The starting design is a 91-residue minibinder modelled against the bacterial regulatory protein GemA.

The target sequence: MNAATIPGTTFPFPVHERKGPPPIRSDAQAKQRRGLLAKIHIAWKEMGLNEGEREMMLRAFKVSTAADLTLQQLEDLVKLLKHYGWKPVKTRRPAGRAEHIKALRARCLELAGEIRNGEKRLAGLAERICGTGQLAWCRDAGKLERLLAVLGKIKETESATT

The starting binder: MSSEEESERRVEEVPPLIEELAEKLEAARAAGDEASLTVDPVKLSPDEYEVRIVLRTRRGVEEYVYYFTSSQFGLFLRMFFRLLRELERRR

Here is the predicted structure of the unmutated complex.
């Protein structure tokens, strides 16, 4: 019997074809398992995978939920997600870049507080140099360094004419 | 019963396979057929996946079995779900 079906995919889904993994034998394995489960759920969310897509991946391992995967199967699913196209966020951000930009913004704000009409001047200079008066929107280290140099010169000039 | 078990192959490249599937689905839609596609993957080993695909139309049932490496299967899933979203959008 052919059921009327909208064009697309039917994913037959067995409830459970096998038992879940044996109990975790050590604290290290339990931590590893929790980390892999977290990675899988993060990857699914970041990639925008719907329920059917997630079920298709789990079906390859003959389970209906990631909780039933063995430790090895969790590692294999992470590899599959990377092959699918997931780009995991590194545990350490690119060295110094984000922190460098944050530090440059902080120094610009600090210098602006030390010059006359600093808040207004900062907004105007940031608009001209960074393309936006909202310093938090500028992520270009070179432009921020230029802004910092200009603010520093203003402060130096004001100090010399006091 | 129109099952044909002889349609097995080791996939060399994923994009041509996706184009074949898209053509079959588009042909069914152009003919006014409603098509149903079933995809049943099974992991056989660390680097081998078997995917059974069944296409049901008013003209019959076609069954294909493909063998992928893990990297091919990952790419297949991505391109296949993109195809499904495109077909849903054009309904």
């Amino acid at each position: 019997m052919n059921a009327a079906t909208i064009p697309g995919t039917t994913f037959p889904f067995p409830v459970h074809e096998r038992k879940g993994p044996p109990p975790i034998r050590s604290d290290a394995q339990a931590k590893q398992r929790r980390g892999l489960l977290a990675k899988i759920h993060i990857a699914w969310k970041e990639m925008g995978l719907n329920e059917g897509e997630r079920e298709m991946m789990l079906r390859a391992f003959k389970v209906s939920t990631a909780a039933d995967l063995t430790l090895q199967q969790l590692e294999d699913l992470v590899k599959l997600l990377k092959h699918y196209g997931w780009k995991p966020v590194k545990t350490r951000r690119p060295a110094g870049r984000a922190e460098h930009i944050k530090a440059l913004r902080a120094r610009c704000l600090e210098l602006a507080g030390e010059i006359r009409n600093g808040e207004k001047r900062l907004a105007g200079l940031a608009e001209r140099i960074c393309g936006t008066g909202q310093l938090a929107w500028c992520r270009d280290a070179g432009k921020l360094e230029r802004l910092l140099a200009v603010l520093g010169k203003i402060k130096e000039t004001e100090s010399a004419t006091t | 019963m129109s099952s044909e078990e002889e349609s097995e192959r080791r996939v060399e490249e994923v994009p041509p396979l996706i184009e074949e599937l898209a053509e079959k689905l588009e042909a069914a839609r152009a003919a006014g057929d409603e098509a149903s596609l079933t995809v049943d993957p099974v992991k056989l080993s660390p680097d081998e996946y078997e995917v059974r695909i069944v296409l049901r139309t008013r003209r019959g049932v076609e069954e294909y079995v493909y063998y992928f490496t893990s990297s091919q299967f990952g790419l297949f899933l991505r391109m296949f779900f993109r195809l499904l979203r495109e077909l849903e959008r054009r309904r």

The binder meets GemA mainly with its first strand and second helix. On the strand, V39 and P41 lie against the target's M56, with P41 also reaching R59 and A60, while D40 and K43 form salt bridges with the target's R59 and D76. On the helix, F73, L77 and F81 cover a largely nonpolar helical surface that includes the target's M56, M57, A60, L80 and Y84. Further contacts come from the binder's R78, which rests on the target's Y84, and R85, which pairs with the target's E53.

All structures and binding effects described here are computed, and none has been measured. Each step makes one replacement in the binder and compares it with the incumbent, the best design up to that point.

## Step 1: R78→A

R78→A, on the binder's second helix, is expected to reduce affinity. Arginine lies against the target's Y84, and its long side chain can cover an aromatic ring in a way that a methyl group cannot. The alanine variant has no reliable bound model, so the loss of that packing is only a likely explanation. The starting design remains the incumbent.

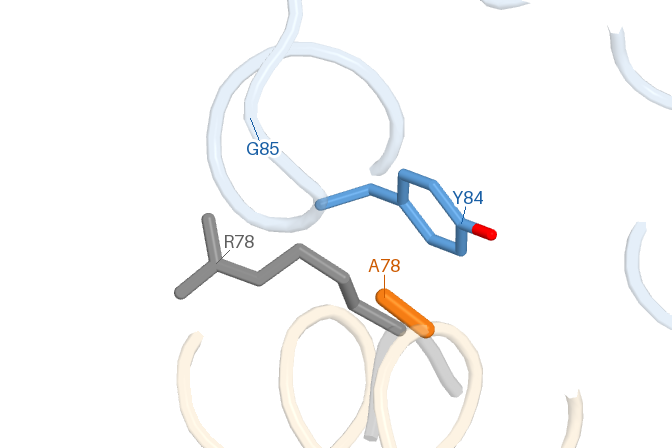
R78→A near the target's Y84 and G85, with the old side chain in gray, the new one in orange and target residues in blue. Here and below, any dashes link polar atoms that lie close in one sampled model; a bond that most other predictions lack is treated as absent in the text.

## Step 2: G74→A

One turn earlier on the same helix, G74→A is computed to be favorable. Glycine only grazes the target's L80, H83 and Y84, whereas alanine settles against H83 and Y84. The added methyl group probably fills a small gap, and alanine also favors a helical backbone more than glycine does. The A74 design becomes the incumbent.

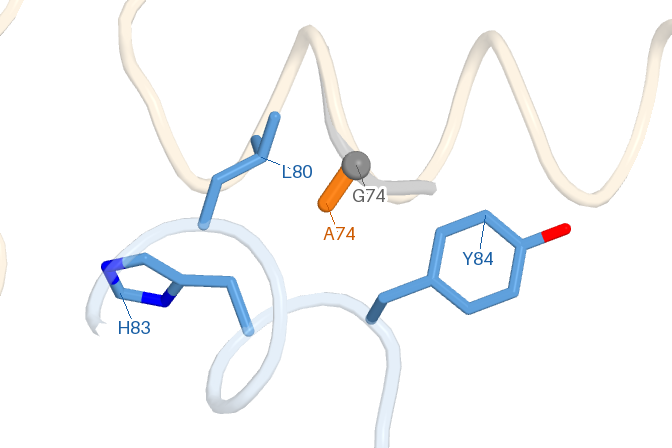
G74→A beside the target's L80, H83 and Y84.

## Step 3: L77→Y

With L77→Y, affinity is expected to fall sharply. In the incumbent, this helix residue sits among the target's M56, M57 and Y84, in the middle of the nonpolar surface. Tyrosine brings a long, rigid ring and a hydroxyl group that needs a partner, and either could be hard to accommodate there. The variant cannot be placed on the target with confidence, and leucine stays.

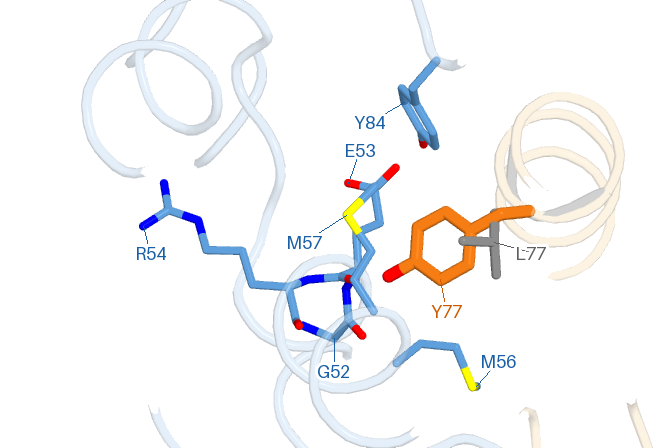
L77→Y among target residues including E53, M56, M57 and Y84.

## Step 4: L77→N

L77→N is computed to be strongly unfavorable, again without a dependable pose. Asparagine is close to leucine in size, so excess bulk is an unlikely cause. More plausibly, its amide gives up hydrogen bonds to water and finds little compensation beside the target's M56 and M57. The incumbent is unchanged.

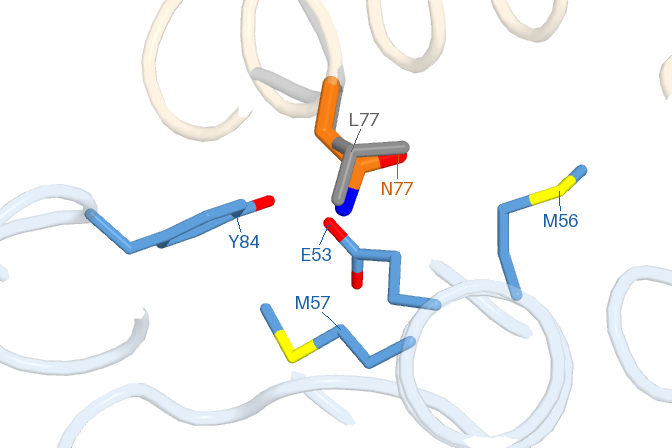
L77→N with the target's E53, M56, M57 and Y84.

## Step 5: A74→K

A large loss of affinity is predicted for A74→K. Alanine fits against the target's H83 and Y84, and lysine would have to thread a long chain and a positive charge into the same space. Crowding and burial of that charge are both reasonable suspects, although no trustworthy complex emerges to separate them. Alanine is retained.

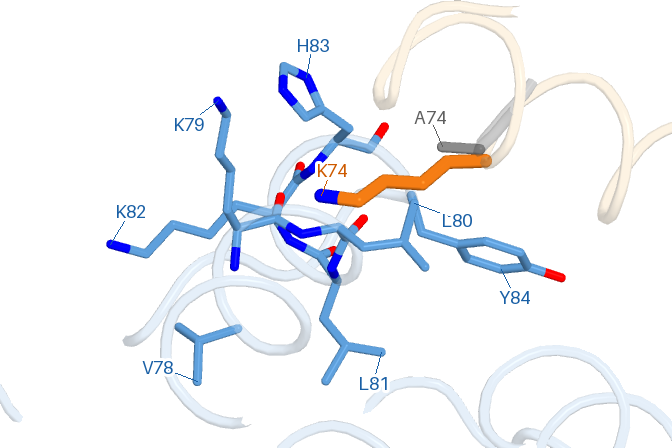
A74→K beside the target's V78 to Y84 segment.

## Step 6: F80→H

The replacement F80→H, on the binder's second helix, is computed to be highly unfavorable. The phenylalanine makes only glancing contact with the target's M56, and the histidine variant has no well-defined binding mode, so the contacts do not explain the size of the effect. One possibility is that F80 supports the binder's own fold, a job for which a more polar ring is less suited. The incumbent keeps F80.

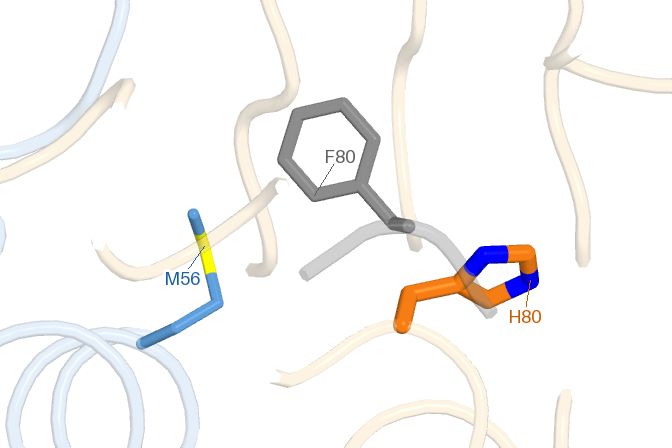
F80→H near the target's M56.

## Step 7: L77→F

L77→F is expected to reduce affinity greatly, and its placement on the target is uncertain. Phenylalanine is nonpolar and lacks tyrosine's hydroxyl, so polarity alone cannot account for the results at this position. Taken together, the three variants suggest that the space between the target's M56, M57 and Y84 selects for both nonpolar character and leucine's compact, branched shape. L77 is kept.

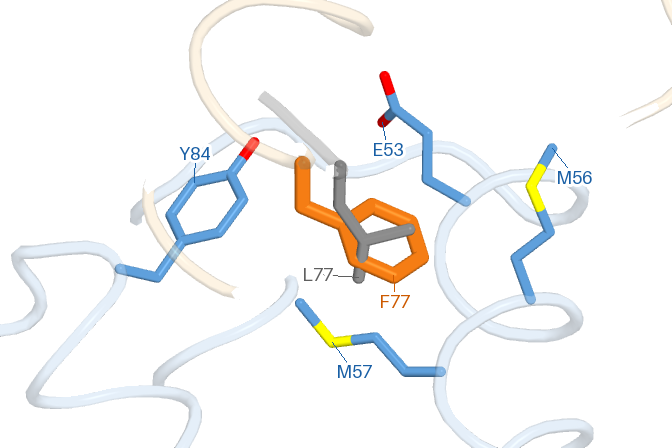
L77→F with the target's E53, M56, M57 and Y84.

## Step 8: K43→F

On the binder's first strand, K43→F is expected to enhance affinity. Lysine lies against the target's F61 and D76 and forms a salt bridge with D76, while its backbone hydrogen-bonds to the backbone of the target's A60. Phenylalanine gives up the salt bridge, keeps the backbone bond and the packing on F61 and D76, and adds packing on A60.

The trade makes chemical sense, since a salt bridge competes with water and often contributes little overall, whereas a ring can shield nonpolar surface. Better coverage of the target's A60 and F61 is the likely benefit. The new incumbent carries A74 and F43.

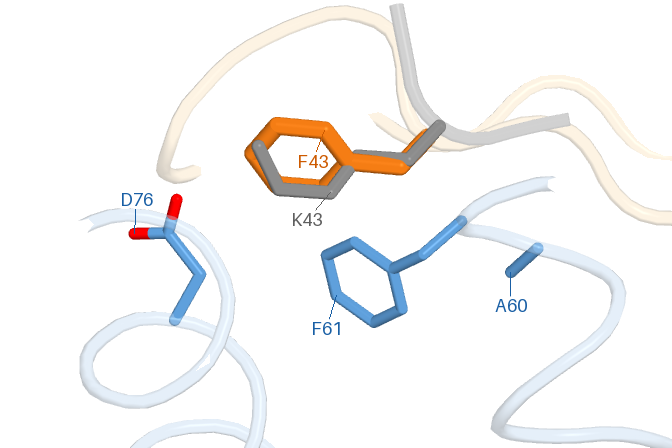
K43→F against the target's A60, F61 and D76.

## Step 9: A74→I

A74→I is computed to be unfavorable. Where alanine touches the target's H83 and Y84, isoleucine reaches M57, L80 and Y84, and the binder shifts. Its R78 gains a hydrogen bond to the backbone of the target's M47 and a contact with L49. However, the binder's S71, L77 and E88 lose their respective contacts with the target's H83, Y84 and T162.

Isoleucine appears to make room for itself by displacing the helix. Alongside the glycine and lysine results, this suggests that position 74 has room for a methyl group and little more. Alanine stays.

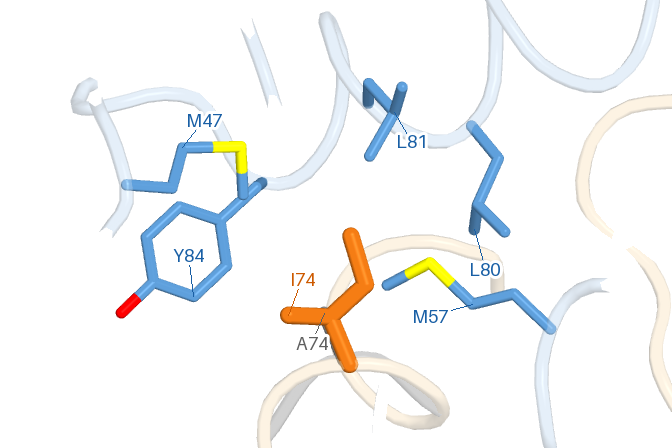
A74→I among the target's M47, M57, L80, L81 and Y84.

## Step 10: S36→Q

S36→Q leaves predicted affinity about the same. Neither side chain at this first-strand position holds a steady contact with the target, so the exchange of one polar group for another has little to act on. Elsewhere, the binder's E88 loses touch with the target's T162, at no evident cost. The replacement is not carried forward.

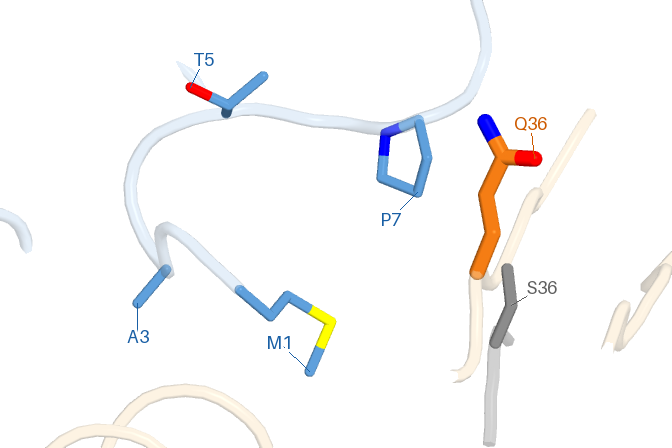
S36→Q with the target's M1, A3, T5 and P7.

## Step 11: E88→N

Near the end of the binder's second helix, E88→N is computed to be roughly neutral. Both glutamate and asparagine rest against T162, the last residue of the target sequence. Chain ends are often mobile, which may be why a change in length and charge matters so little here. The incumbent retains E88.

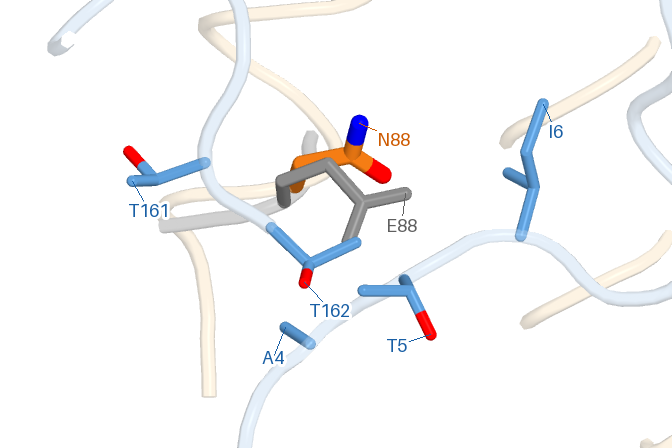
E88→N near the target's A4, T5, I6, T161 and T162.

## Step 12: R78→L

The replacement R78→L is expected to reduce affinity. In the current incumbent, arginine both lies on the target's Y84 and forms a salt bridge with its E110. Leucine does neither, and instead contacts the target's M47 and L49 with the binder in a different pose.

Since alanine is also unfavorable here, arginine's combination of reach and charge may help hold the helix in position. New nonpolar contacts do not seem to make up for that, and R78 stays.

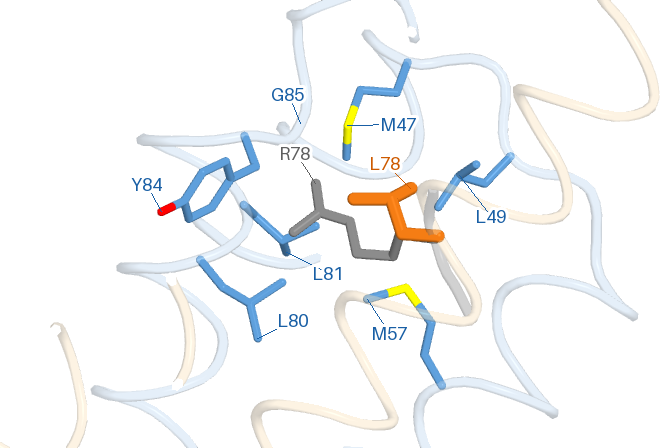
R78→L with target residues including M47, L49, M57 and Y84.

## Step 13: R85→Q

Predicted affinity declines with R85→Q. From the binder's second helix, arginine forms a salt bridge with the target's E53 and touches S159. The shorter, uncharged glutamine keeps no steady contact, the pose shifts, and the binder's E88 leaves the target's T162. This end of the helix probably benefits from a long, basic side chain, though the step cannot distinguish length from charge. R85 is retained.

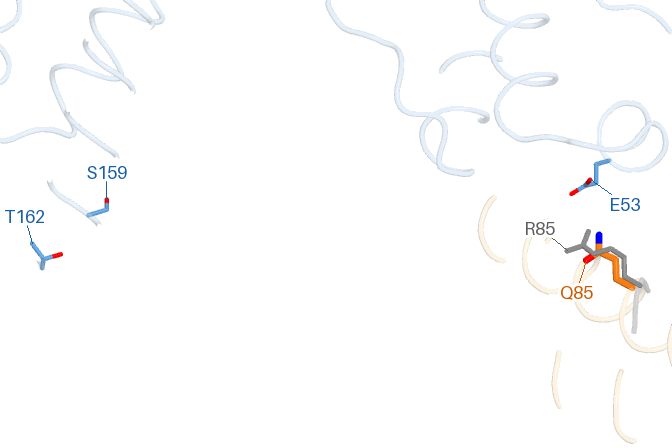
R85→Q with the target's E53, S159 and T162.

## Step 14: S70→L

S70→L, toward the start of the second helix, is computed to be favorable. Serine touches only the target's H83, while leucine spreads across K79, L80 and H83. It likely extends the nonpolar interface, since even lysine and histidine offer carbon surfaces to pack against.

Two other contacts disappear, those of the binder's S71 with the target's H83 and of the binder's L77 with the target's M56, but the net prediction is a gain. L70 joins A74 and F43 in the incumbent.

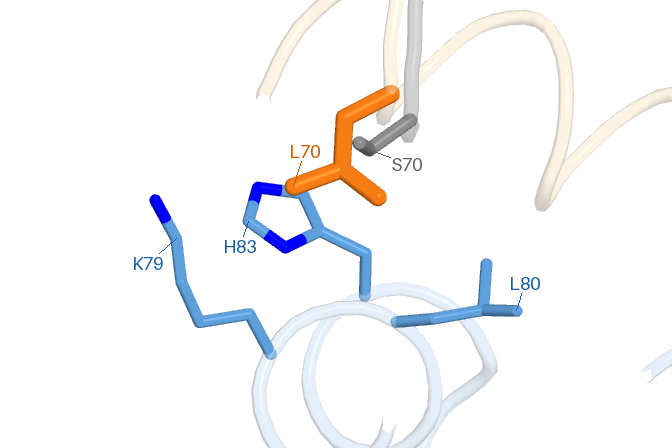
S70→L against the target's K79, L80 and H83.

## Step 15: T38→V

Little change in affinity is expected from T38→V. Threonine, on the first strand, just brushes T10 and P12 in a loop of the target. Valine has a similar shape without the hydroxyl and makes no lasting contact. Although the pose shifts, these marginal contacts appear to contribute little. The incumbent keeps T38.

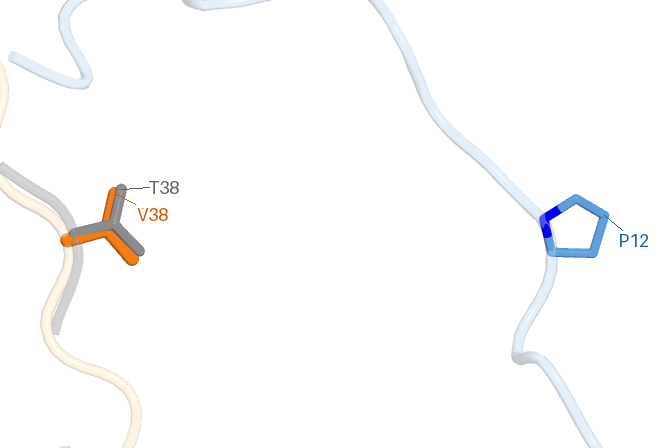
T38→V near the target's P12.

## Step 16: P41→E

P41→E is computed to be strongly unfavorable. Proline sits on the first strand with its ring against the target's M56, R59 and A60. Glutamate could in principle pair with R59, but the variant yields no credible bound arrangement. It probably sacrifices a close nonpolar fit and puts a charge on a surface poorly suited to it, and it may also loosen a backbone that proline restrains. P41 stays.

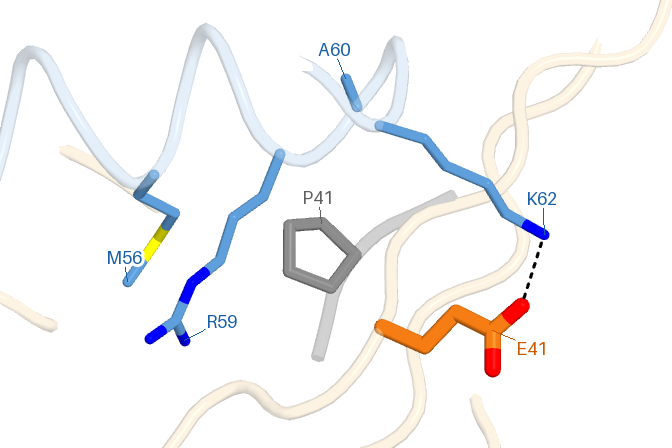
P41→E with the target's M56, R59, A60 and K62.

## Step 17: S45→G

For S45→G, the computed effect is essentially neutral. Neither residue at this first-strand position maintains contact with the target. A salt bridge between the binder's R85 and the target's E53, absent from the latest incumbent's model, reappears without a clear gain. The replacement is not adopted.

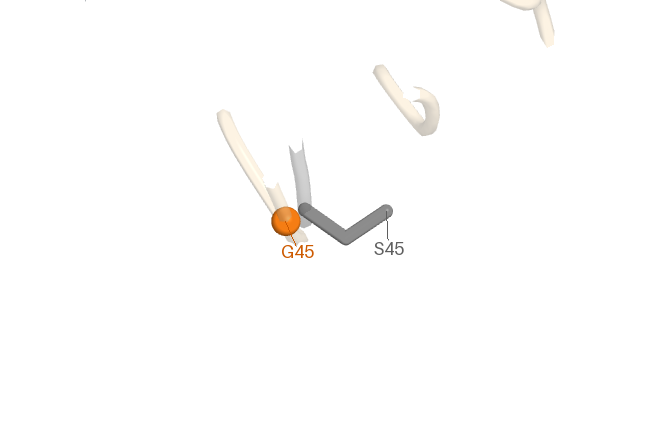
S45→G, with no target residue close enough to be drawn.

## The resulting design

The best design combines G74→A, K43→F and S70→L. It is expected to have much higher affinity than the starting design, and its interface is predicted with confidence.

Its sequence: MSSEEESERRVEEVPPLIEELAEKLEAARAAGDEASLTVDPVFLSPDEYEVRIVLRTRRGVEEYVYYFTLSQFALFLRMFFRLLRELERRR

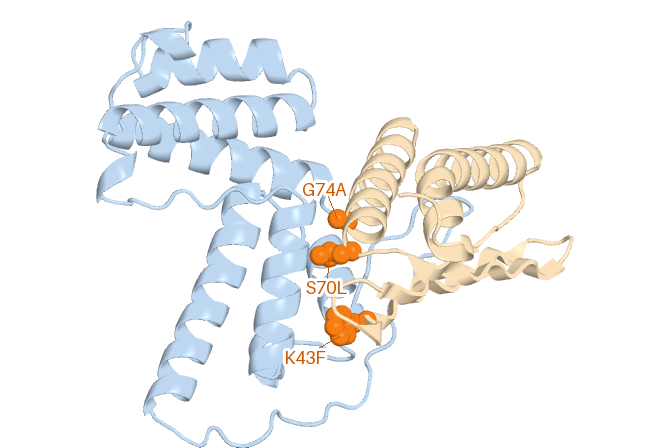
The whole final complex, with the target in pale blue, the binder in pale orange and the side chains that differ from the start as orange spheres.

## What GemA asks of a binder

The predictions favor closely fitted nonpolar side chains over the target's M56, M57, A60, F61, L80, H83 and Y84. At the center, they prefer proline at binder position 41, alanine at 74 and leucine at 77. The binder's F80 is worth keeping despite its slight contact, and its V39, Y49, F73 and F81 add packing whose importance is untested. Toward the edge there is room for larger nonpolar groups: phenylalanine at 43, with its backbone bond to the target's A60 intact, and leucine at 70.

Arginine is favored at binder position 78, on the target's Y84, and at 85, near the target's E53 and S159, although their salt bridges come and go between models. Binder positions 36, 38, 45 and 88 are indifferent to the replacements tried. The predictions argue against bulk at 74, an aromatic or polar side chain at 77, a negative charge at 41, histidine at 80, and shorter, uncharged residues in place of either arginine.